Learning what the chaperone Tir asks of a nanobody, one mutation at a time

The target is the molecular chaperone Tir from Spirochaetota, possibly shown here as a single domain: MNVERIERYLLALAVTYEKVSEDVWIINDPDKGLNQIVLFVDESLLTVRTKVMNYPVTDDKKSLRLFRELLQLNRDLVHGAYAIEDDYIILMDTLELETMDREELQASLDAIGLGLAEHYDRLKQFLPGHEQEA
The starting nanobody, numbered like the target in simple sequence from its first residue: EVQLVESGGGVVQPGGSLRLSCVASRITVRDRNMAWYRQTPGNQRDWLATILWFGRTDYADSVKGRFTVSRDNAKNTVYLQMNSLRPEDTALYYCRDFKYDYWGQGTLVTVSS

Backbone model:
């Protein structure tokens, strides 16, 4: 079963995770640079998803610079891509369940963790100011 | 420092409804993966429902179709709407933030037949 196979891979990779439903896992493994990474099954795919920042578009010039930066950073990623979803900038990957092996899952998680760590300095300049009140 | 405060528990007859609230401080529930659990004496906490930061919800089979998790960002509150309650739903109900593993103190639900 794909759910059992995914869990065997997570255990073999020794990542710290918690299963939060039959087909959803949250990885929270700071030592590996993986903070609140959500994995879930969507039809034939395993989706890997994490929030990079909350970014509602309010300044076209700043947003153009950010989106250009995100597209350039996508060239550096071995796996996954930055994307826009609603008011979020996310980093996501999709893996084909039928052909995925442990090494491909590891490569996806490694790329996401490394990308977030190496890209943080470039992206933090686009974080909203303190005027974003709760 | 972070606090989660559950409320809305009480005594209800079988088939009744309750809405539980989990009010958060020092975190923004919109940005968090949150869940509801329940516990009966002598047992581990059982997972019931999760609401992920991007809005996906997931439910345990025992409550699917009867319970609904949601949140109100303006009130910084996560809800558990419980319908068609059964005596086996009697438990102490907790909310949880997965990022820092914070738990509330719980709110008691008693379904008496």
């Amino acid at each position: 079963m794909n759910v059992e196979r995914i869990e065997r891979y997570l255990l073999a990779l020794a990542v710290t995770y918690e299963k939060v439903s039959e087909d959803v896992w949250i990885i929270n493994d700071p030592d590996k640079g993986l903070n609140q990474i959500v994995l879930f099954v969507d039809e034939s795919l395993l989706t890997v998803r994490t929030k990079v920042m909350n970014y509602p578009v309010t300044d076209d010039k700043k947003s153009l610079r950010l989106f250009r930066e995100l597209l350039q950073l996508n060239r550096d990623l071995v796996h996954g891509a930055y994307a826009i979803e609603d008011d979020y900038i996310i980093l996501m990957d999709t893996l084909e369940l039928e052909t995925m092996d442990r090494e491909e899952l590891q490569a996806s998680l490694d790329a996401i963790g490394l990308g977030l760590a190496e890209h943080y300095d470039r992206l933090k300049q686009f974080l909203p100011g303190h005027e974003q009140e709760a | 420092e972070v606090q989660l405060v559950e409320s809305g528990g009480g005594v209800v007859q079988p088939g009744g409804s309750l809405r539980l609230s989990c009010v958060a401080s020092r975190i923004t529930v919109r940005d968090r993966n949150m869940a509801w659990y329940r516990q009966t004496p002598g047992n581990q906490r059982d997972w019931l429902a999760t609401i992920l930061w991007f809005g996906r919800t997931d439910y345990a089979d025992s409550v699917k179709g009867r319970f609904t998790v949601s949140r109100d960002n303006a009130k910084n509150t996560v809800y558990l709407q419980m319908n068609s309650l059964r005596p086996e739903d009697t438990a102490l109900y907790y909310c949880r933030d997965f990022k820092y593993d914070y738990w509330g103190q719980g709110t008691l639900v008693t379904v008496s037949s």
Structures and binding effects alike are computed, not measured; they are plausible, but they remain predictions.

The first round changed lysine 99 to arginine. Lys99 sits in CDR3, where its backbone hydrogen-bonded to the target's Asn28 and its side chain lay against the target's Gln36. The predicted affinity of the arginine variant, set against the parent sequence, came out even, so the parent sequence stayed as it was. Arg99 kept both contacts in the model. Arginine is also long and positively charged, which probably explains why so little changed.

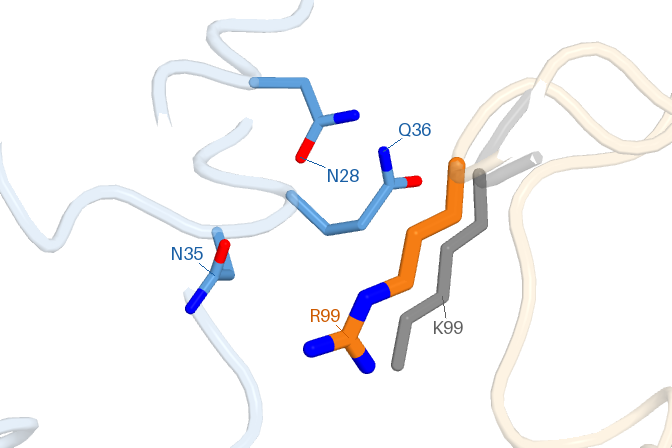
Close-up of lysine 99 to arginine, with the old side chain in gray, the new one in orange and the target's Asn28, Asn35 and Gln36 in blue. Here and below, any dashes link polar atoms that lie close in one sampled model; a bond that most other predictions lack is treated as absent in the text.

The next round changed asparagine 33 to glycine. Asn33, in CDR1, rested against the target's Ile26 and formed a hydrogen bond to its Gln36. What the mutation did to predicted binding was weaken it, and the parent sequence was kept. Gly33 still reached Gln36 through a backbone hydrogen bond, but the contact with Ile26 was gone. Elsewhere, the binder's Arg30 now lay against the target's Tyr88 but close to Lys51, which carries the same charge, and Trp53 gained a side-chain hydrogen bond to the backbone of Gln36. The likeliest cause of the loss is the missing side chain, which glycine cannot replace.

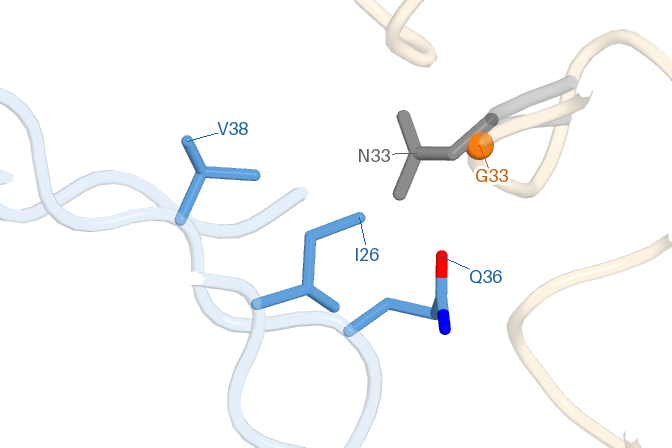
Close-up of asparagine 33 to glycine, with the target's Ile26, Gln36 and Val38.

Three mutations came together in the following round: threonine 50 to glycine, tryptophan 53 to tyrosine and lysine 99 to isoleucine. Thr50, in CDR2, made only slight contact with the target's Val20. Trp53, also in CDR2, covered Arg49, Thr50, Lys51, Tyr88 and Ile90 of the target, while Lys99 had the contacts already described. Binding-wise, the triple variant was predicted to be severely impaired, and it was set aside. The modelling gave no dependable placement on the target, so there were no new contacts to read. Nor can the loss be assigned to any one of the three mutations.

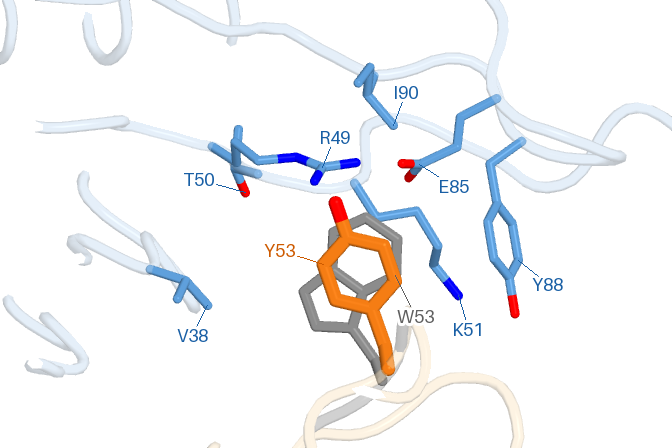
Close-up of tryptophan 53 to tyrosine, with the target's Val38, Arg49, Thr50, Lys51, Glu85, Tyr88 and Ile90.

Position 99 was then changed alone, from lysine to proline, again starting from the backbone bond to the target's Asn28 and the contact with Gln36. Proline 99, applied to this binder, yielded a looser predicted binder of the target, and the parent sequence did not change. Pro99 lay against Ile26 and Asn28, but the backbone hydrogen bond had disappeared. The binder's Thr50 now packed against Val20, and its Tyr100 touched Asn28 and hydrogen-bonded to Gln36, yet these gains did not make up the difference. Proline's rigid ring, which restricts the backbone, is a probable reason.

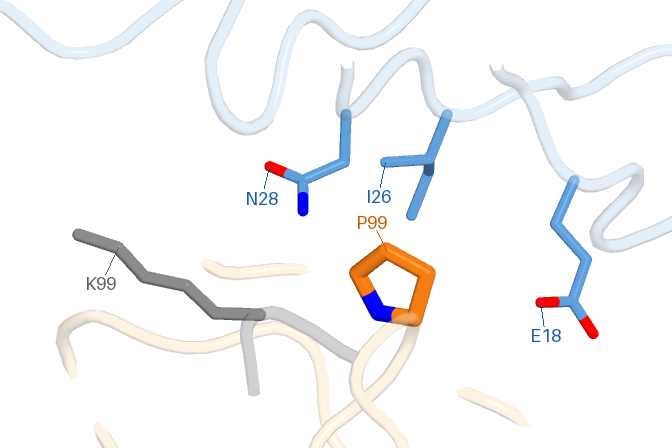
Close-up of lysine 99 to proline, the old binder laid onto the new pose, with the target's Glu18, Ile26 and Asn28.

Next, arginine 30 was changed to lysine. Arg30 lies in CDR1 and only grazed the target's Asn54 and Tyr88. Once the lysine variant was considered, binding to the target was expected to stay level with the parent sequence, which was retained. Lys30 rested on Tyr88 and formed a backbone hydrogen bond to it, while the binder's Trp53 lost its contact with Arg49. The positive charge was preserved, and the gain and the loss may roughly have cancelled.

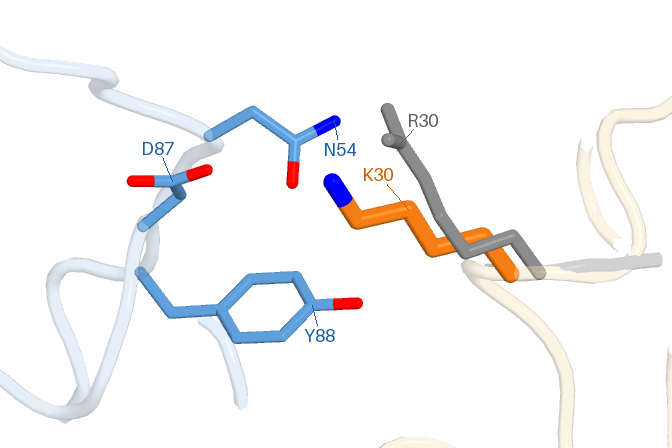
Close-up of arginine 30 to lysine, with the target's Asn54, Asp87 and Tyr88.

Leucine 52 to threonine followed. Leu52, in CDR2, made slight contact with three hydrophobic residues of the target, Val24, Ile26 and Val38. The predicted change in binding for this mutation was none, and the parent sequence carried on unaltered. Thr52 settled against Val38, and the side chain of Trp53 gained a hydrogen bond to the backbone of Gln36. Since leucine had contributed only light contacts, there was probably little to lose by replacing it.

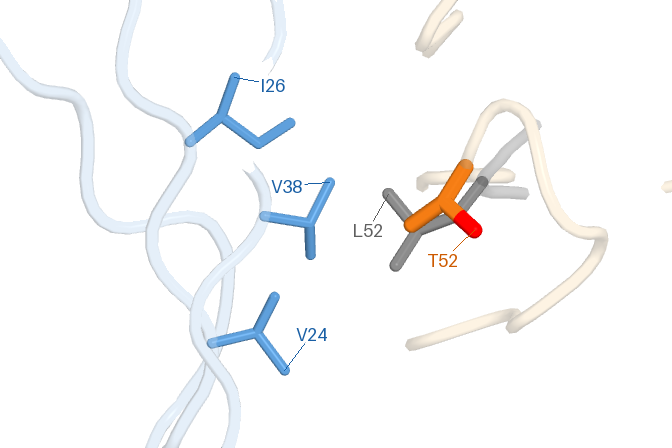
Close-up of leucine 52 to threonine, with the target's Val24, Ile26 and Val38.

The next mutation was phenylalanine 98 to isoleucine. Phe98, in CDR3, spread its ring over the target's Glu18, Val20 and Ile26. The predicted affinity of the isoleucine variant, set against the parent sequence, came out behind, and the mutation was dropped. Ile98 still packed on Ile26 but no longer on Glu18 or Val20. Isoleucine is hydrophobic too, so the smaller, non-aromatic side chain is the likely problem: it covers less of the surface.

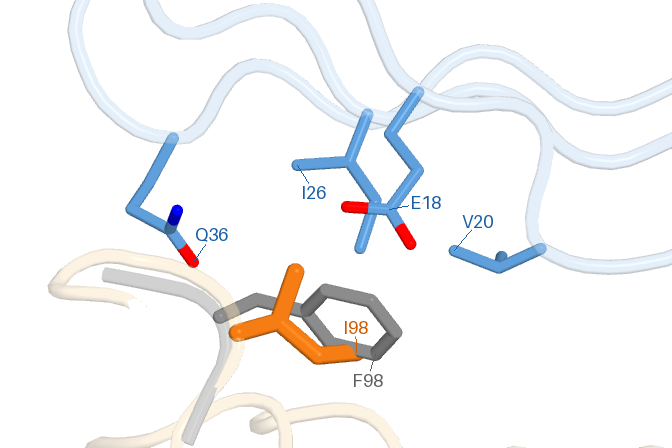
Close-up of phenylalanine 98 to isoleucine, with the target's Glu18, Val20, Ile26 and Gln36.

In CDR2, phenylalanine 54 was changed to histidine. Phe54 had packed against the target's Val38, Phe40 and Arg49. What this mutation did to predicted binding was weaken it drastically, so Phe54 remained. The model no longer placed the binder reliably, leaving no contacts to compare. Histidine keeps an aromatic ring, but a smaller and more polar one, which is probably a poor match for Val38 and Phe40.

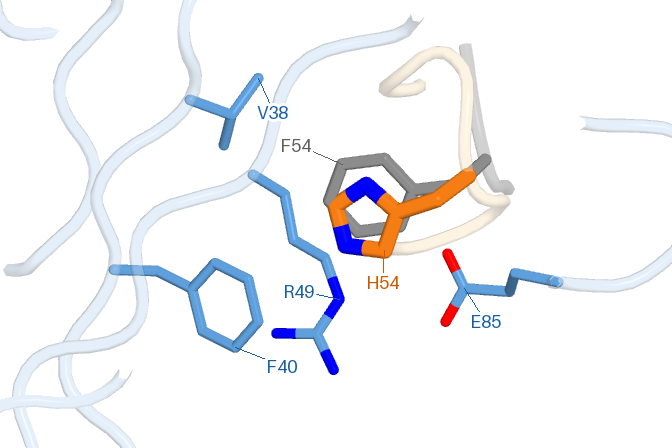
Close-up of phenylalanine 54 to histidine, with the target's Val38, Phe40, Arg49 and Glu85.

Aspartate 31 to leucine came next. Asp31, in CDR1, formed a salt bridge with the target's Lys51. Binding-wise, the leucine variant was predicted to be heavily impaired, and the parent sequence kept its aspartate. Again no trustworthy complex emerged from the modelling. Leucine has no charge with which to answer Lys51, and the loss of that ionic pair is the most natural explanation.

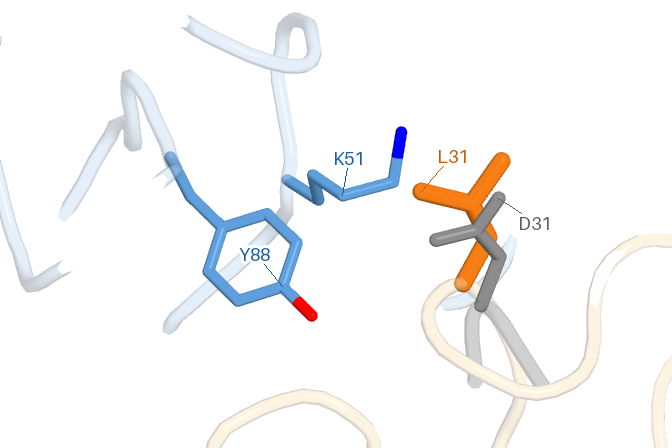
Close-up of aspartate 31 to leucine, with the target's Lys51 and Tyr88.

Position 33 was then revisited with asparagine 33 to tyrosine, replacing the residue that touched the target's Ile26 and hydrogen-bonded to Gln36. Tyrosine 33, applied to this binder, yielded a far looser predicted binder of the target, and Asn33 was retained. The variant had no well-defined modelled position on the target. Tyrosine can form hydrogen bonds, so polarity alone was not enough; its much greater size is the probable obstacle.

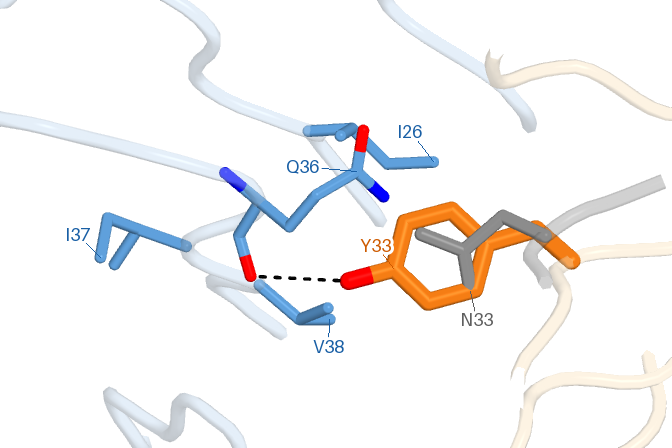
Close-up of asparagine 33 to tyrosine, with the target's Ile26, Gln36, Ile37 and Val38.

Another round combined three mutations: arginine 30 to serine, tryptophan 53 to tyrosine and phenylalanine 98 to leucine. Arg30 made its slight contacts with the target's Asn54 and Tyr88, Trp53 covered the patch from Arg49 to Lys51 together with Tyr88 and Ile90, and Phe98 packed on Glu18, Val20 and Ile26. Once the triple variant was considered, binding to the target was expected to decrease relative to the parent sequence, which went forward unchanged. Ser30 made a backbone hydrogen bond to Tyr88. Tyr53 kept only Lys51, packing on it and hydrogen-bonding to its backbone, and Leu98 kept only Ile26. The reduced coverage at positions 53 and 98 may both have counted, but the round cannot separate them.

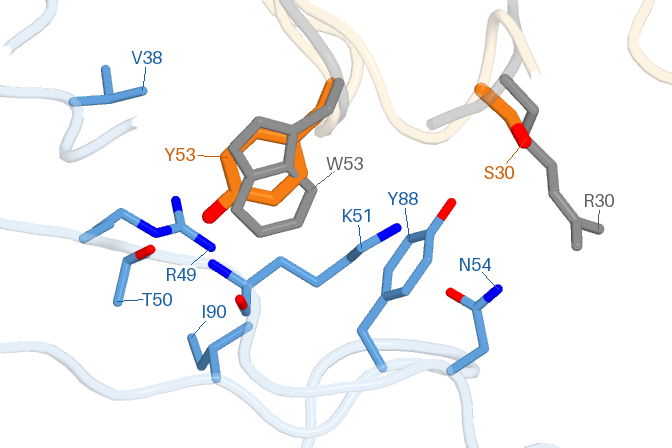
Close-up of tryptophan 53 to tyrosine and arginine 30 to serine, with the target's Val38, Arg49, Thr50, Lys51, Asn54, Tyr88 and Ile90.

Asparagine 33 was next changed to leucine, with the same contacts to the target's Ile26 and Gln36 at stake. The predicted change in binding for this mutation was a large decrease, and asparagine stayed in place. The model offered no reliable complex to examine. Leucine is close to asparagine in size but cannot form the side-chain hydrogen bond to Gln36, which suggests that a polar group is needed here.

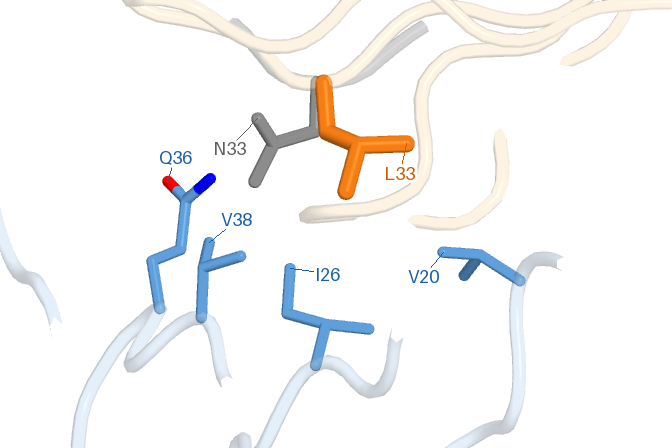
Close-up of asparagine 33 to leucine, with the target's Val20, Ile26, Gln36 and Val38.

Aspartate 58 to serine was the following mutation. Asp58, at the end of CDR2, packed on the target's Ser21 but sat near Asp23, another negative charge. The predicted affinity of the serine variant, set against the parent sequence, came out even, and the parent sequence was left alone. Ser58 made only light contact with Ser21 and Val24. Relief from the repulsion of like charges may have paid for the weaker packing.

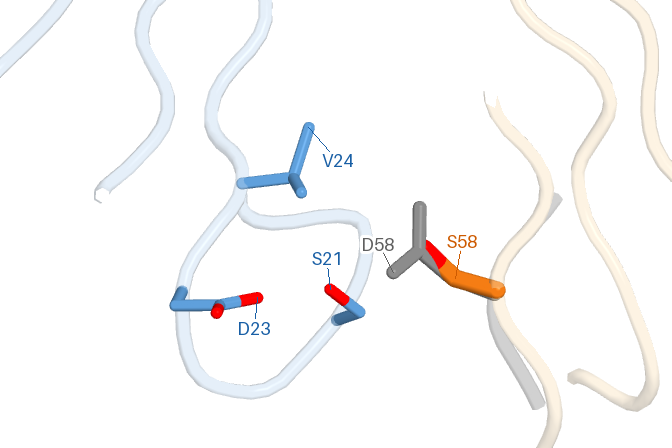
Close-up of aspartate 58 to serine, with the target's Ser21, Asp23 and Val24.

Threonine 50 was then changed to alanine by itself. Thr50 had no more than a slight contact with the target's Val20. What this mutation did to predicted binding was strengthen it, and the alanine variant became the new parent sequence. Ala50 touched Val20 just as lightly as threonine had, so the contacts do not explain the gain.

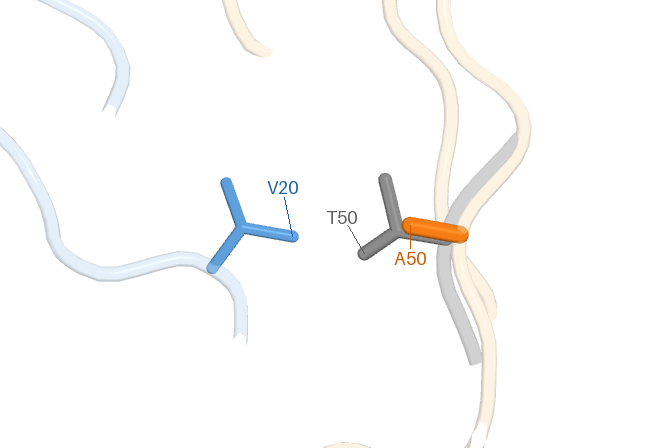
Close-up of threonine 50 to alanine, with the target's Val20.

On that new background, phenylalanine 98 was changed to tyrosine. Phe98 still packed on the target's Glu18, Val20 and Ile26. Binding-wise, the tyrosine variant was predicted to be improved, and it took over as the parent sequence. Tyr98 held all three contacts. Tyrosine keeps the broad aromatic ring and adds a hydroxyl group, which may suit a spot that includes the charged Glu18, though the contacts themselves show no difference.

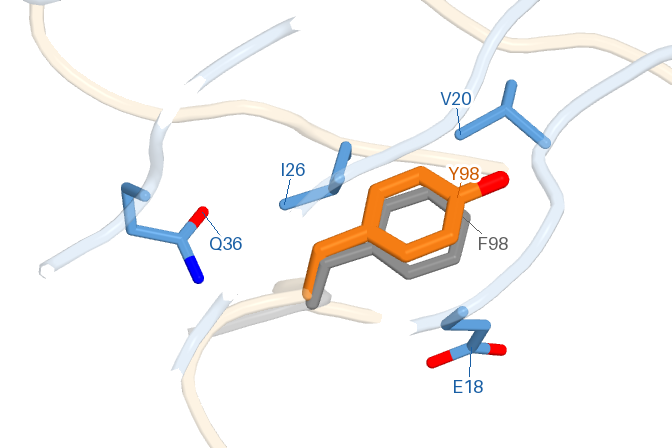
Close-up of phenylalanine 98 to tyrosine, with the target's Glu18, Val20, Ile26 and Gln36.

Three mutations were then made together: threonine 28 to isoleucine, arginine 30 to serine and lysine 99 to glycine. Thr28, in CDR1, had no lasting contact with the target. In the current parent sequence, Arg30 made a backbone hydrogen bond to Tyr88, and Lys99 packed on Gln36. The combination, applied to this binder, yielded a predicted binder equivalent to the parent sequence, which was not replaced. Ile28 remained clear of the target, Ser30 made a backbone hydrogen bond to Lys51, and Gly99 only brushed Asn28 and Gln36. The binder's Arg32, Asn33 and Trp53 each gained a contact with Gln36, which may have offset the loss of the lysine side chain.

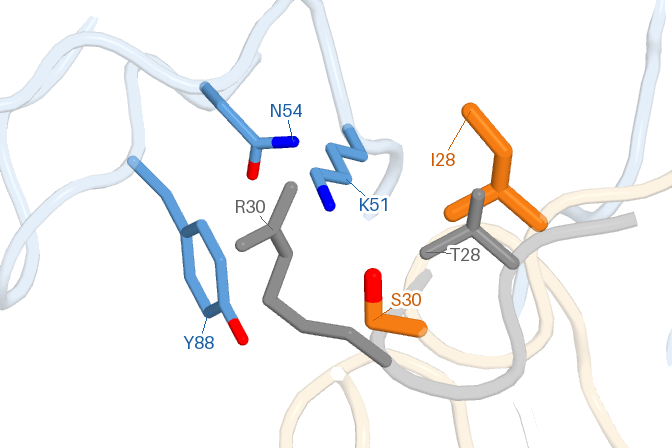
Close-up of arginine 30 to serine and threonine 28 to isoleucine, with the target's Lys51, Asn54 and Tyr88.

The next round joined threonine 28 to isoleucine and arginine 30 to serine with tryptophan 53 to phenylalanine. Thr28 and Arg30 were as just described, and Trp53 covered the target's Arg49, Thr50, Lys51, Tyr88 and Ile90. Once this variant was considered, binding to the target was expected to increase relative to the parent sequence, and all three mutations were carried forward. Phe53 kept every contact of the tryptophan and added Val38, while Ser30 only skimmed Lys51 and Ile28 touched nothing. Tyr98 also gained a backbone hydrogen bond to Gln36. The wider reach of Phe53 is a plausible contributor, but no variant isolated it.

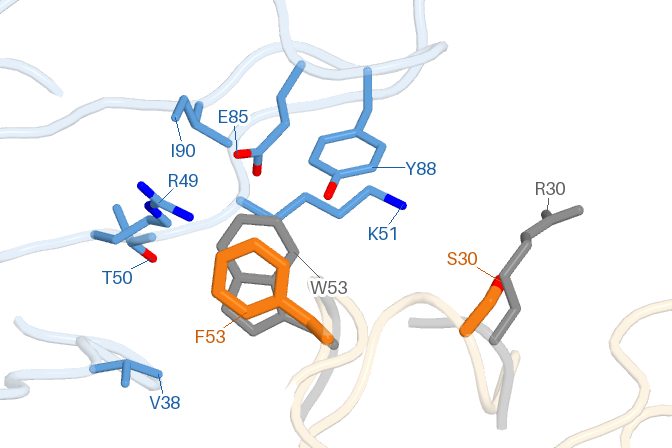
Close-up of tryptophan 53 to phenylalanine and arginine 30 to serine, with the target's Val38, Arg49, Thr50, Lys51, Glu85, Tyr88 and Ile90.

Arginine 56 to tyrosine followed. Arg56, in CDR2, formed a salt bridge with the target's Asp23. The predicted change in binding for this mutation was a large decrease, and the parent sequence kept its arginine. No dependable complex was modelled. Tyrosine carries no positive charge to pair with Asp23, which probably accounts for much of the loss.

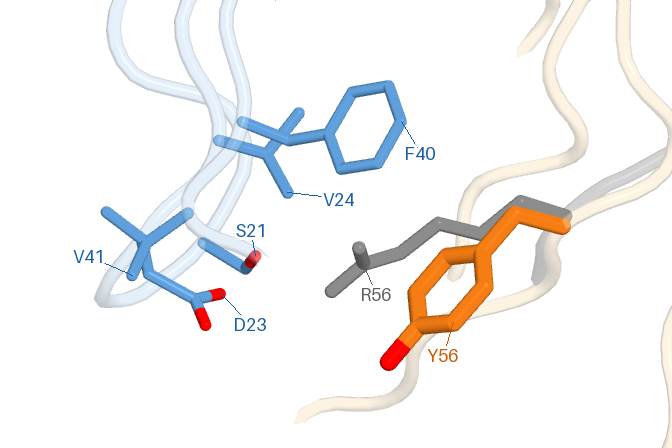
Close-up of arginine 56 to tyrosine, the variant laid onto the earlier design's pose, with the target's Ser21, Asp23, Val24, Phe40 and Val41.

The best design overall was therefore the parent sequence that entered this last round, carrying Ile28, Ser30, Ala50, Phe53 and Tyr98. It is predicted to bind far more strongly than the starting nanobody, in a complex modelled with confidence: EVQLVESGGGVVQPGGSLRLSCVASRIIVSDRNMAWYRQTPGNQRDWLAAILFFGRTDYADSVKGRFTVSRDNAKNTVYLQMNSLRPEDTALYYCRDYKYDYWGQGTLVTVSS

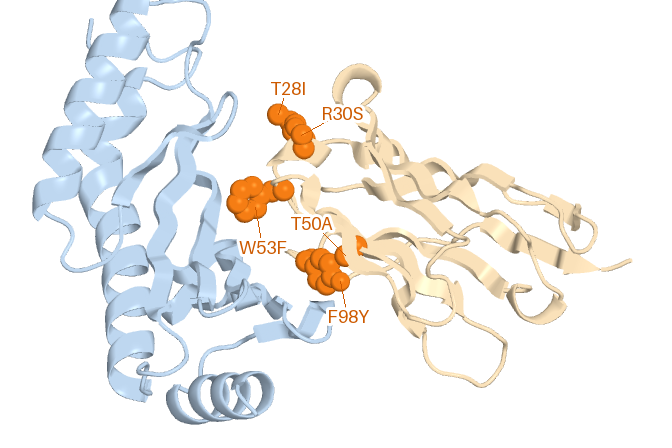
The whole final complex, with the target in pale blue, the binder in pale orange and the side chains that differ from the start as orange spheres.

Taken together, the predictions favor a binder that matches this target's charges at the edges and covers its hydrophobic strands with aromatic rings. Asp31 should stay negative to pair with the target's Lys51, and Arg56 positive to pair with Asp23; the one uncharged replacement tried at each was predicted to be very costly. Arg96 forms a similar salt bridge with Glu18, but it was never varied. Position 54 favors phenylalanine against Val38 and Phe40, and histidine is best avoided. Position 98 wants a broad aromatic side chain, tyrosine ahead of phenylalanine, whereas isoleucine covered too little. Position 33 calls for a side chain both compact and polar: asparagine outperformed glycine, tyrosine and leucine.

Other lessons are less certain. Phenylalanine at position 53 belonged to a successful combination and tyrosine to two poor ones, but neither was tested alone. Alanine at position 50 helped by itself, for reasons the contacts do not reveal. At position 99, arginine served as well as lysine and proline should be avoided; glycine was tolerated in company, so the side chain may matter less than a backbone free to adapt. Positions 30, 52 and 58 each accepted a substitution without a predicted cost, which makes them reasonable places to vary while the charged pairs and aromatic contacts are left intact.